Interviewer: The target is a transthyretin-like family protein from Rhabditida, and the binder is a nanobody.
Target sequence: MMSGNRILLFCTMRILTYRHYVLYSFYLLLSLVSATAAFRTQSAAVKGVLMCGDKPLADTKVKLWDNDAGPDLDDLLEEGHTDSQGRFHLSGHTSELTTIDPILKIYHDCDDGIMPCQRKVSFIIPDSYVSSGGTPTKTFDIGTVNMQIVFKAEERDCLNR
Starting nanobody: QVQLQESGGGLVQAGGSLRLSCATSTHLDDIKRVAWFRQAPGKEREFVAVLNLGSGYTDYANSVKNRFTISRDNAKNTVYLQMNSLKPEDTAVYYCAASLEAGYGSDPEEYDNWGQGTQVTVSS

Computed backbone of the complex, before any changes:
């Protein structure tokens, strides 16, 4: 007569091992989903009008960056130029673990004569204008800006164009 | 090297509606902006509408605001111009244009890729 306790013991041990394998596999799948969910696609948009006095500042390079530690770590989100009326609109997206730090940089020669390199002015885009996903839901409007004004944090830029 | 083909032009009575289509030779995800311009006889080409394909941002000439709508269908690689409440002043050849570079998008000089145009005629 076969021992019912020995058959039951083998069945229960295999069931318990199978349950641990299933739970371990589930934890592995959950940890993979959690790791990918930590990266968030985020987007920002900015627009404005650039003037040099009462004349539009046309064909002027503008760049939208995700500002990180040091210039070599910054991600360019988009670049373009102002139109004949000095207008621009930039938007871009990227994925990272924390809220992105979008910054607009303007490279121009308003009232710069024959000086080498360009004047660089930066505008921080508020965190409230950062959108979840790849499509911005808000656009930060810097308004009409007279670039004859010398801004406090203005720089000269020979390296970025 | 984006090829553009307009369609949907024709004759329509004032107050009517028309939808223009701009089919692109490449996927819309590869294009930064698509715009509509129009040119009436003896006049310069003027801006009508722009769509930023990355952000979904749109803008319109003041003369067509609240009457015209620019939109997209990625599956068909097509951008549309829905024109409602048409006026005789809207009579023109309509062009679509595409750019692979960012910018505001209202100047014709920003665009290197143009369609052949489609005639829209609005009778009074």
């Amino acid at each position: 007569m076969m021992s019912g306790n020995r058959i039951l013991l083998f069945c229960t041990m295999r069931i318990l091992t199978y349950r641990h394998y299933v739970l371990y596999s589930f934890y592995l799948l959950l940890s993979l989903v959690s790791a990918t969910a930590a990266f968030r696609t985020q987007s920002a948009a900015v627009k404005g009008v650039l003037m040099c006095g009462d004349k539009p500042l046309a064909d002027t390079k503008v760049k939208l960056w995700d500002n990180d530690a040091g210039p070599d770590l910054d991600d360019l989100l988009e670049e373009g130029h102002t139109d004949s009326q000095g207008r621009f609109h930039l938007s871009g997206h990227t994925s990272e673990l924390t809220t992105i730090d979008p910054i607009l940089k303007i490279y121009h020669d308003c009232d710069d004569g024959i000086m080498p390199c360009q004047r660089k002015v930066s505008f921080i885009i508020p965190d409230s204008y950062v959108s979840s996903g790849g499509t911005p839901t808000k656009t930060f409007d810097i308004g009409t800006v007279n670039m004859q004004i010398v801004f406090k944090a203005e720089e000269r830029d020979c390296l970025n164009r | 090297q984006v090829q553009l083909q307009e369609s949907g032009g024709g004759l329509v009575q004032a107050g009517g509606s028309l939808r223009l289509s701009c089919a692109t030779s490449t996927h819309l995800d590869d294009i930064k902006r698509v715009a509509w311009f129009r040119q009436a006889p003896g006049k310069e080409r003027e801006f009508v509408a722009v769509l930023n394909l990355g952000s979904g941002y749109t803008d319109y000439a003041n003369s067509v605001k609240n009457r015209f709508t620019i939109s997209r269908d990625n599956a068909k690689n097509t951008v549309y111009l829905q024109m409602n409440s048409l006026k005789p002043e809207d009579t023109a050849v309509y062009y679509c244009a595409a750019s692979l570079e960012a910018g505001y998008g209202s100047d014709p000089e920003e665009y290197d890729n143009w369609g052949q145009g489609t005639q829209v005629t609005v009778s009074s």
Every structure and every outcome discussed here is computed; no binding has been measured. The first round is Tyr104Gln, in the binder's CDR3. How does it fare?

Designer: Predicted binding is reduced, so the starting nanobody remains the working design. Residues are numbered straight along each chain. The mutation swaps an aromatic ring for a smaller, polar amide. I can't tie the loss to particular contacts, because the model doesn't settle on a trustworthy pose either with Tyr104 or with Gln104.

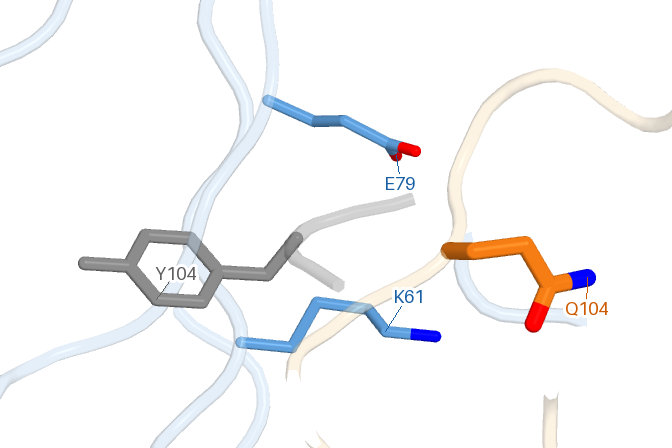
Close-up of Tyr104Gln, with the old binder laid onto the new pose: old side chain gray, new one orange, and target residues Lys61 and Glu79 blue. These views use one predicted model apiece and draw its polar contacts as dashes; the text counts only contacts that most of the models share.

Interviewer: Next is the same position with a charge, Tyr104Glu. What happens?

Designer: It underperforms the working design in silico, and Tyr104 stays. Glutamate removes the ring and adds a negative charge. Again there is no reliable pose before or after, so the contacts leave the result unexplained.

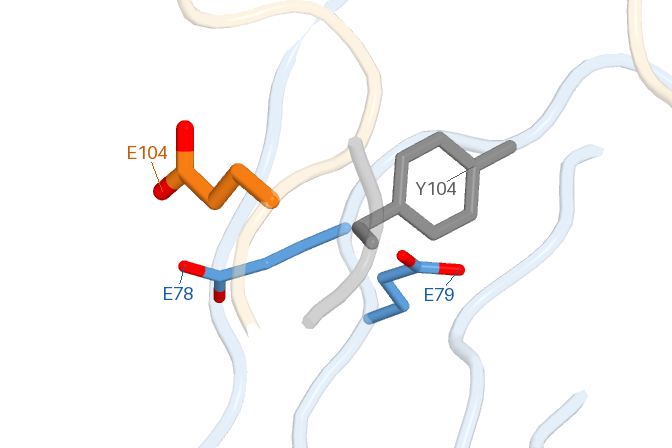
Close-up of Tyr104Glu, with the old binder laid onto the new pose and target residues Glu78 and Glu79 shown.

Interviewer: The third round moves to CDR2 with Ser55Asn. Does the larger polar side chain change anything?

Designer: It is predicted to bind more weakly, so Ser55 is kept. Asparagine is bulkier than serine and carries an amide instead of a hydroxyl. Whether size or polarity matters here can't be read from the models, since neither version is placed with confidence.

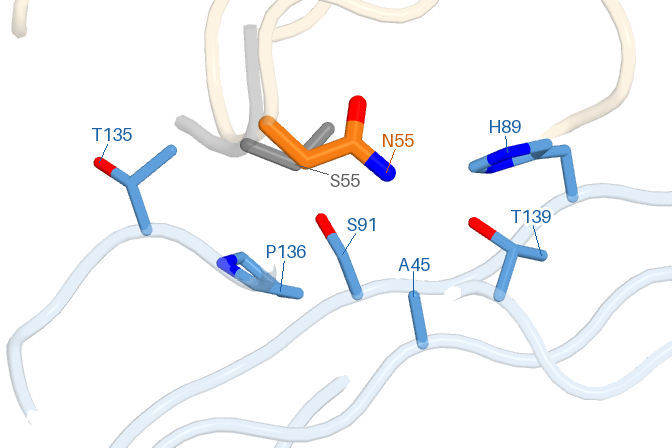
Close-up of Ser55Asn, with target residues His89, Ser91, Thr135 and Pro136 among those drawn.

Interviewer: Back in CDR3, Tyr104Asp is a shorter acid than glutamate. What is its result?

Designer: Predicted affinity falls here too, and the working design is unchanged. Gln, Glu and Asp have now all done worse than Tyr104. What they share is the absence of an aromatic ring, which may be the reason, but without a dependable pose that is only a guess.

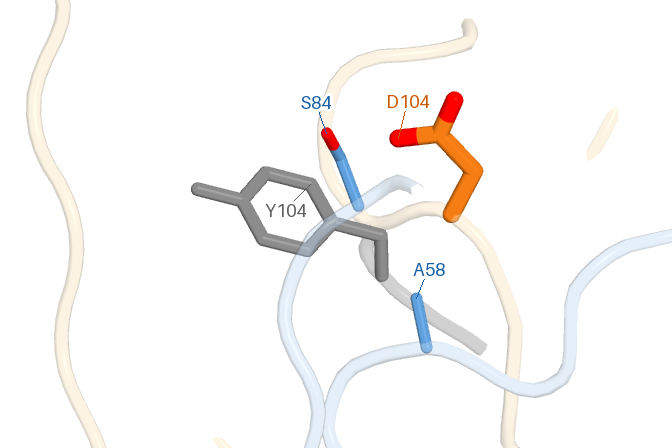
Close-up of Tyr104Asp, with the old binder laid onto the new pose and target residues Ala58 and Ser84 shown.

Interviewer: Two positions along CDR3 comes Ser106Ala, which removes a hydroxyl. How does that do?

Designer: Predicted binding is improved, and Ser106Ala is carried into the working design. The starting model gives no firm contacts for Ser106. In the new one, Ala106 makes only slight contact with the target's Asp83 and Arg87. That is too little to explain the gain. What does change is that the interface as a whole is now placed well enough to discuss.

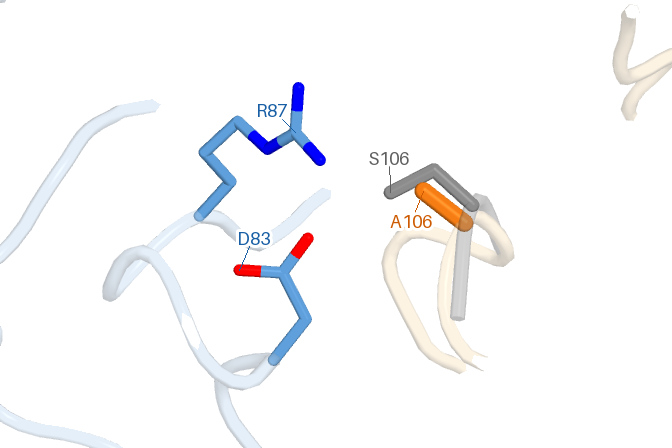
Close-up of Ser106Ala beside target residues Asp83 and Arg87.

Interviewer: With that design in hand, the next round is Tyr57Ile in CDR2. Can a greasy, non-aromatic side chain take over?

Designer: The mutant is predicted to bind more weakly, so Tyr57 stays. In the working design, Tyr57 lies against the target's His89. With Ile57 the model loses its confident pose, so no replacement contact can be named. Isoleucine is hydrophobic but has no ring, and one plausible reading is that the flat aromatic surface suits His89 better.

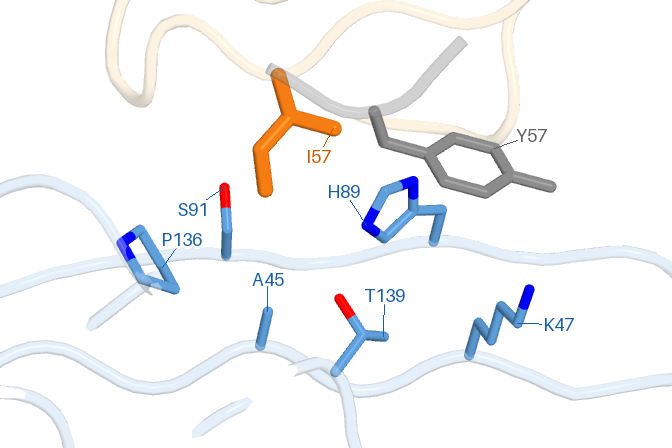
Close-up of Tyr57Ile, with target residues His89, Ser91 and Pro136 among those drawn.

Interviewer: Asn52His is also in CDR2. What does a histidine do there?

Designer: It outperforms the working design by a wide margin in silico and becomes part of it. Asn52 already hydrogen-bonds to the target's His89. His52 keeps a hydrogen bond to that residue and also packs against it, while the binder's Tyr104 now packs on His89 as well. Histidine offers both polarity and an aromatic ring, which probably helps it do the two jobs at once.

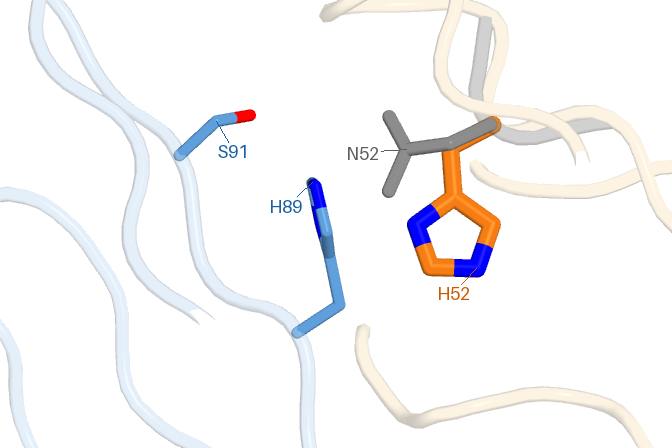
Close-up of Asn52His beside target residues His89 and Ser91.

Interviewer: Asp107Asn, in CDR3, trades an acid for its neutral amide. What is the effect?

Designer: Predicted affinity falls sharply, and Asp107 is retained. It sits near the target's Asp83, a like charge that should be unfavorable. It also packs on Ser84 and hydrogen-bonds to that residue's side chain and backbone. Asn107 escapes the charge clash, yet is left with only light contact to Asp83 and Ser84. The likely lesson is that the hydrogen bonds to Ser84 are worth more than the repulsion costs.

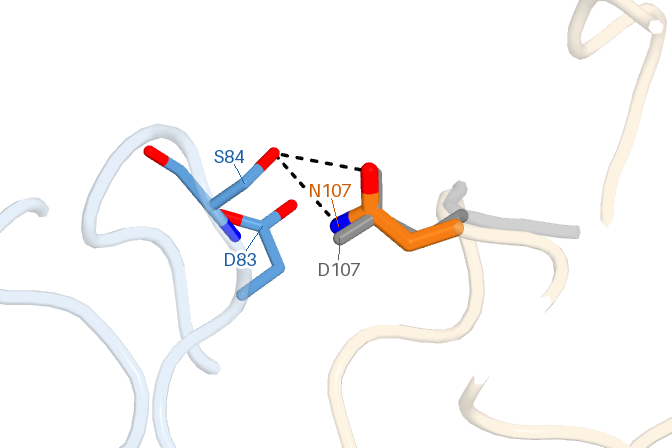
Close-up of Asp107Asn beside target residues Asp83 and Ser84.

Interviewer: Ser55Thr keeps the hydroxyl and adds a methyl group in CDR2. Is that tolerated?

Designer: No, it is predicted to bind much more weakly, and Ser55 remains. Both serine and threonine pack on the target's Pro136, so the direct contact looks preserved. The visible difference lies elsewhere: Tyr104 no longer packs on His89. The extra bulk may disturb the fit indirectly, though the model doesn't show how.

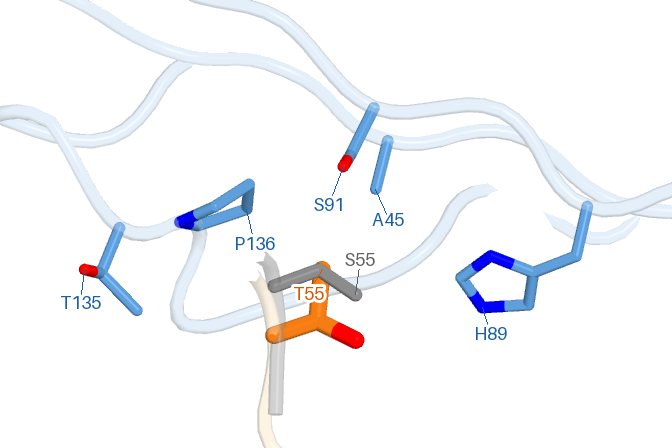
Close-up of Ser55Thr, with target residues His89, Ser91, Thr135 and Pro136 among those drawn.

Interviewer: Tyr104Gln returns, this time on the improved background. Is the answer any different?

Designer: Predicted binding is again reduced, now by a large amount, and Tyr104 stays. This time its role is visible: it packs across the target's Asp83, Arg87, Phe88 and His89. With Gln104 the confident pose disappears. Glutamine has no aromatic ring to cover that patch, which probably accounts for much of the loss.

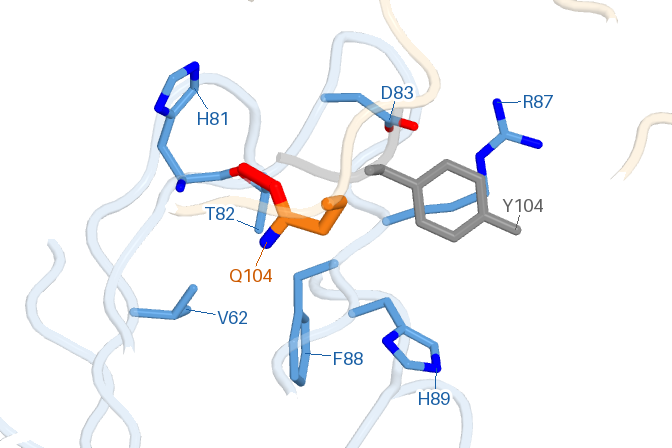
Close-up of Tyr104Gln on the improved background, with target residues Asp83, Arg87, Phe88 and His89 among those drawn.

Interviewer: Ser55Gly goes the other way in size, stripping the CDR2 side chain off. How does it compare?

Designer: It underperforms in silico, so Ser55 is kept once more. The packing of Ser55 on the target's Pro136 gives way to faint contacts with Ser91, Thr135 and Pro136. Glycine has no side chain to fill the space, a reasonable explanation for the loss. Asparagine, threonine and glycine have each now fallen short of serine.

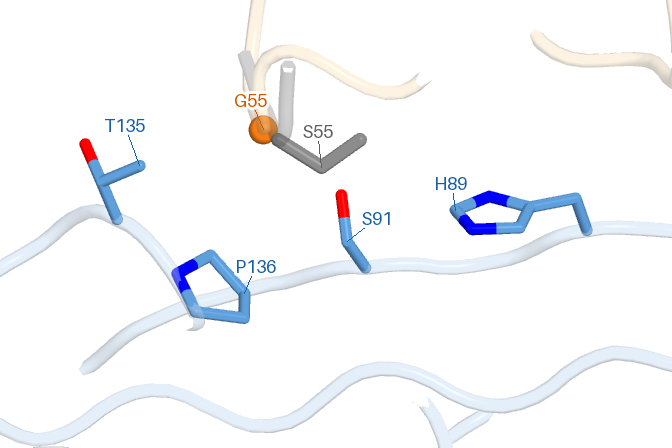
Close-up of Ser55Gly beside target residues His89, Ser91, Thr135 and Pro136.

Interviewer: Gly103Asn puts a polar side chain next to Tyr104 in CDR3. What follows?

Designer: Predicted binding is greatly improved, and Asn103 joins the working design. Gly103 only grazes the target's His89. Asn103 instead packs on His81 and hydrogen-bonds to its backbone. Other contacts shift too: the binder's Arg33 gains a hydrogen bond to the backbone of His89, His52 loses its hydrogen bond to His89 but still packs there, and the binder's Glu110 is no longer close to the like-charged Asp83. The new polar side chain probably contributes directly, but its share can't be separated from these shifts.

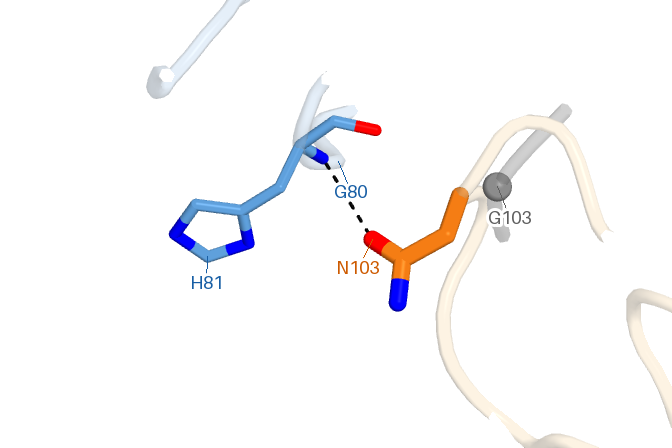
Close-up of Gly103Asn beside target residues Gly80 and His81.

Interviewer: Asn103Ser tests a smaller polar group at that spot. Is it enough?

Designer: It isn't: the serine version is predicted to bind more weakly, and Asn103 stays. Ser103 loses both the packing on His81 and the hydrogen bond to its backbone, keeping only marginal contact. Serine is polar but shorter, so reach is the likely shortfall.

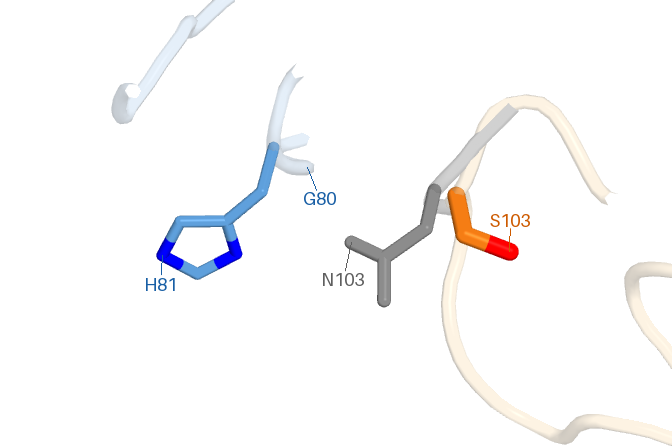
Close-up of Asn103Ser beside target residues Gly80 and His81.

Interviewer: Ala102Arg places a positive charge near acidic target residues. Does it pay off?

Designer: Predicted affinity drops steeply, and Ala102 is kept. Ala102 packs on the target's Glu78, so an arginine might have been expected to pair with it. Instead the model loses its confident pose, and the contacts can't say why. Arginine's much greater bulk is one possible cause.

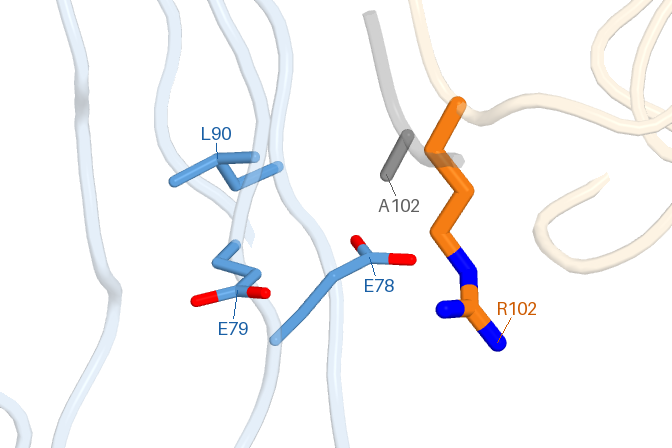
Close-up of Ala102Arg beside target residues Glu78, Glu79 and Leu90.

Interviewer: Asn103Glu swaps the amide for a longer acid. Where does that land?

Designer: Predicted binding is essentially unchanged, so Asn103 is left in place. Glu103 still packs on His81 and hydrogen-bonds to its backbone, and it adds a hydrogen bond to the His81 side chain. The extra bond brings no predicted advantage, and the contacts don't show what offsets it.

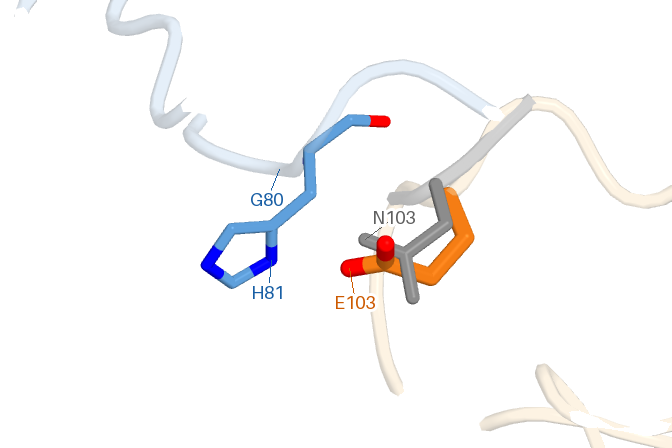
Close-up of Asn103Glu beside target residues Gly80 and His81.

Interviewer: Which design comes out best overall?

Designer: The one carrying Asn52His, Gly103Asn and Ser106Ala, which is predicted to bind far more tightly than the starting nanobody and has a confidently modelled interface.
Final nanobody: QVQLQESGGGLVQAGGSLRLSCATSTHLDDIKRVAWFRQAPGKEREFVAVLHLGSGYTDYANSVKNRFTISRDNAKNTVYLQMNSLKPEDTAVYYCAASLEANYGADPEEYDNWGQGTQVTVSS

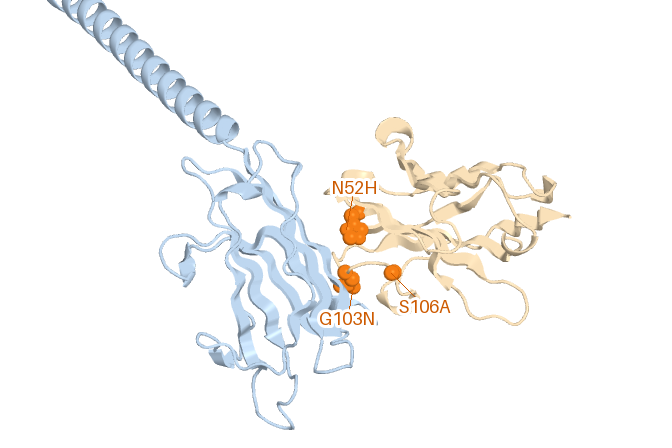
The whole final complex, target pale blue and binder pale orange, with the side chains that differ from the start as orange spheres.

Interviewer: What, then, does this target want from a binder?

Designer: The predictions favor aromatic side chains around the target's His89. Tyr57 and His52 pack there, and Tyr104 spreads from His89 over Phe88, Arg87 and Asp83. Gln, Glu and Asp all fare worse at 104, as does Ile at 57; other aromatics are untested at both.

At 103, the side chain should be polar and long enough to engage His81: Asn and Glu are predicted to do about equally well, while Gly and Ser trail Asn. Position 107 favors Asp, for its hydrogen bonds to Ser84, over Asn.

Small residues suit other places. Ser is the best of the four tried at 55, Ala beats Arg at 102, and Ala beats Ser at 106, though the contacts don't explain that last gain.

Charge matters at the edges. In the final model, the binder's Lys32 and Arg33 form salt bridges with Glu78, and Asp59 forms one with Arg87. None of these three was mutated, so their worth is inferred from the model alone. What the predictions advise against is losing the ring at 104, altering Ser55, or assuming that an opposite charge will help wherever the target is acidic, as Ala102Arg shows.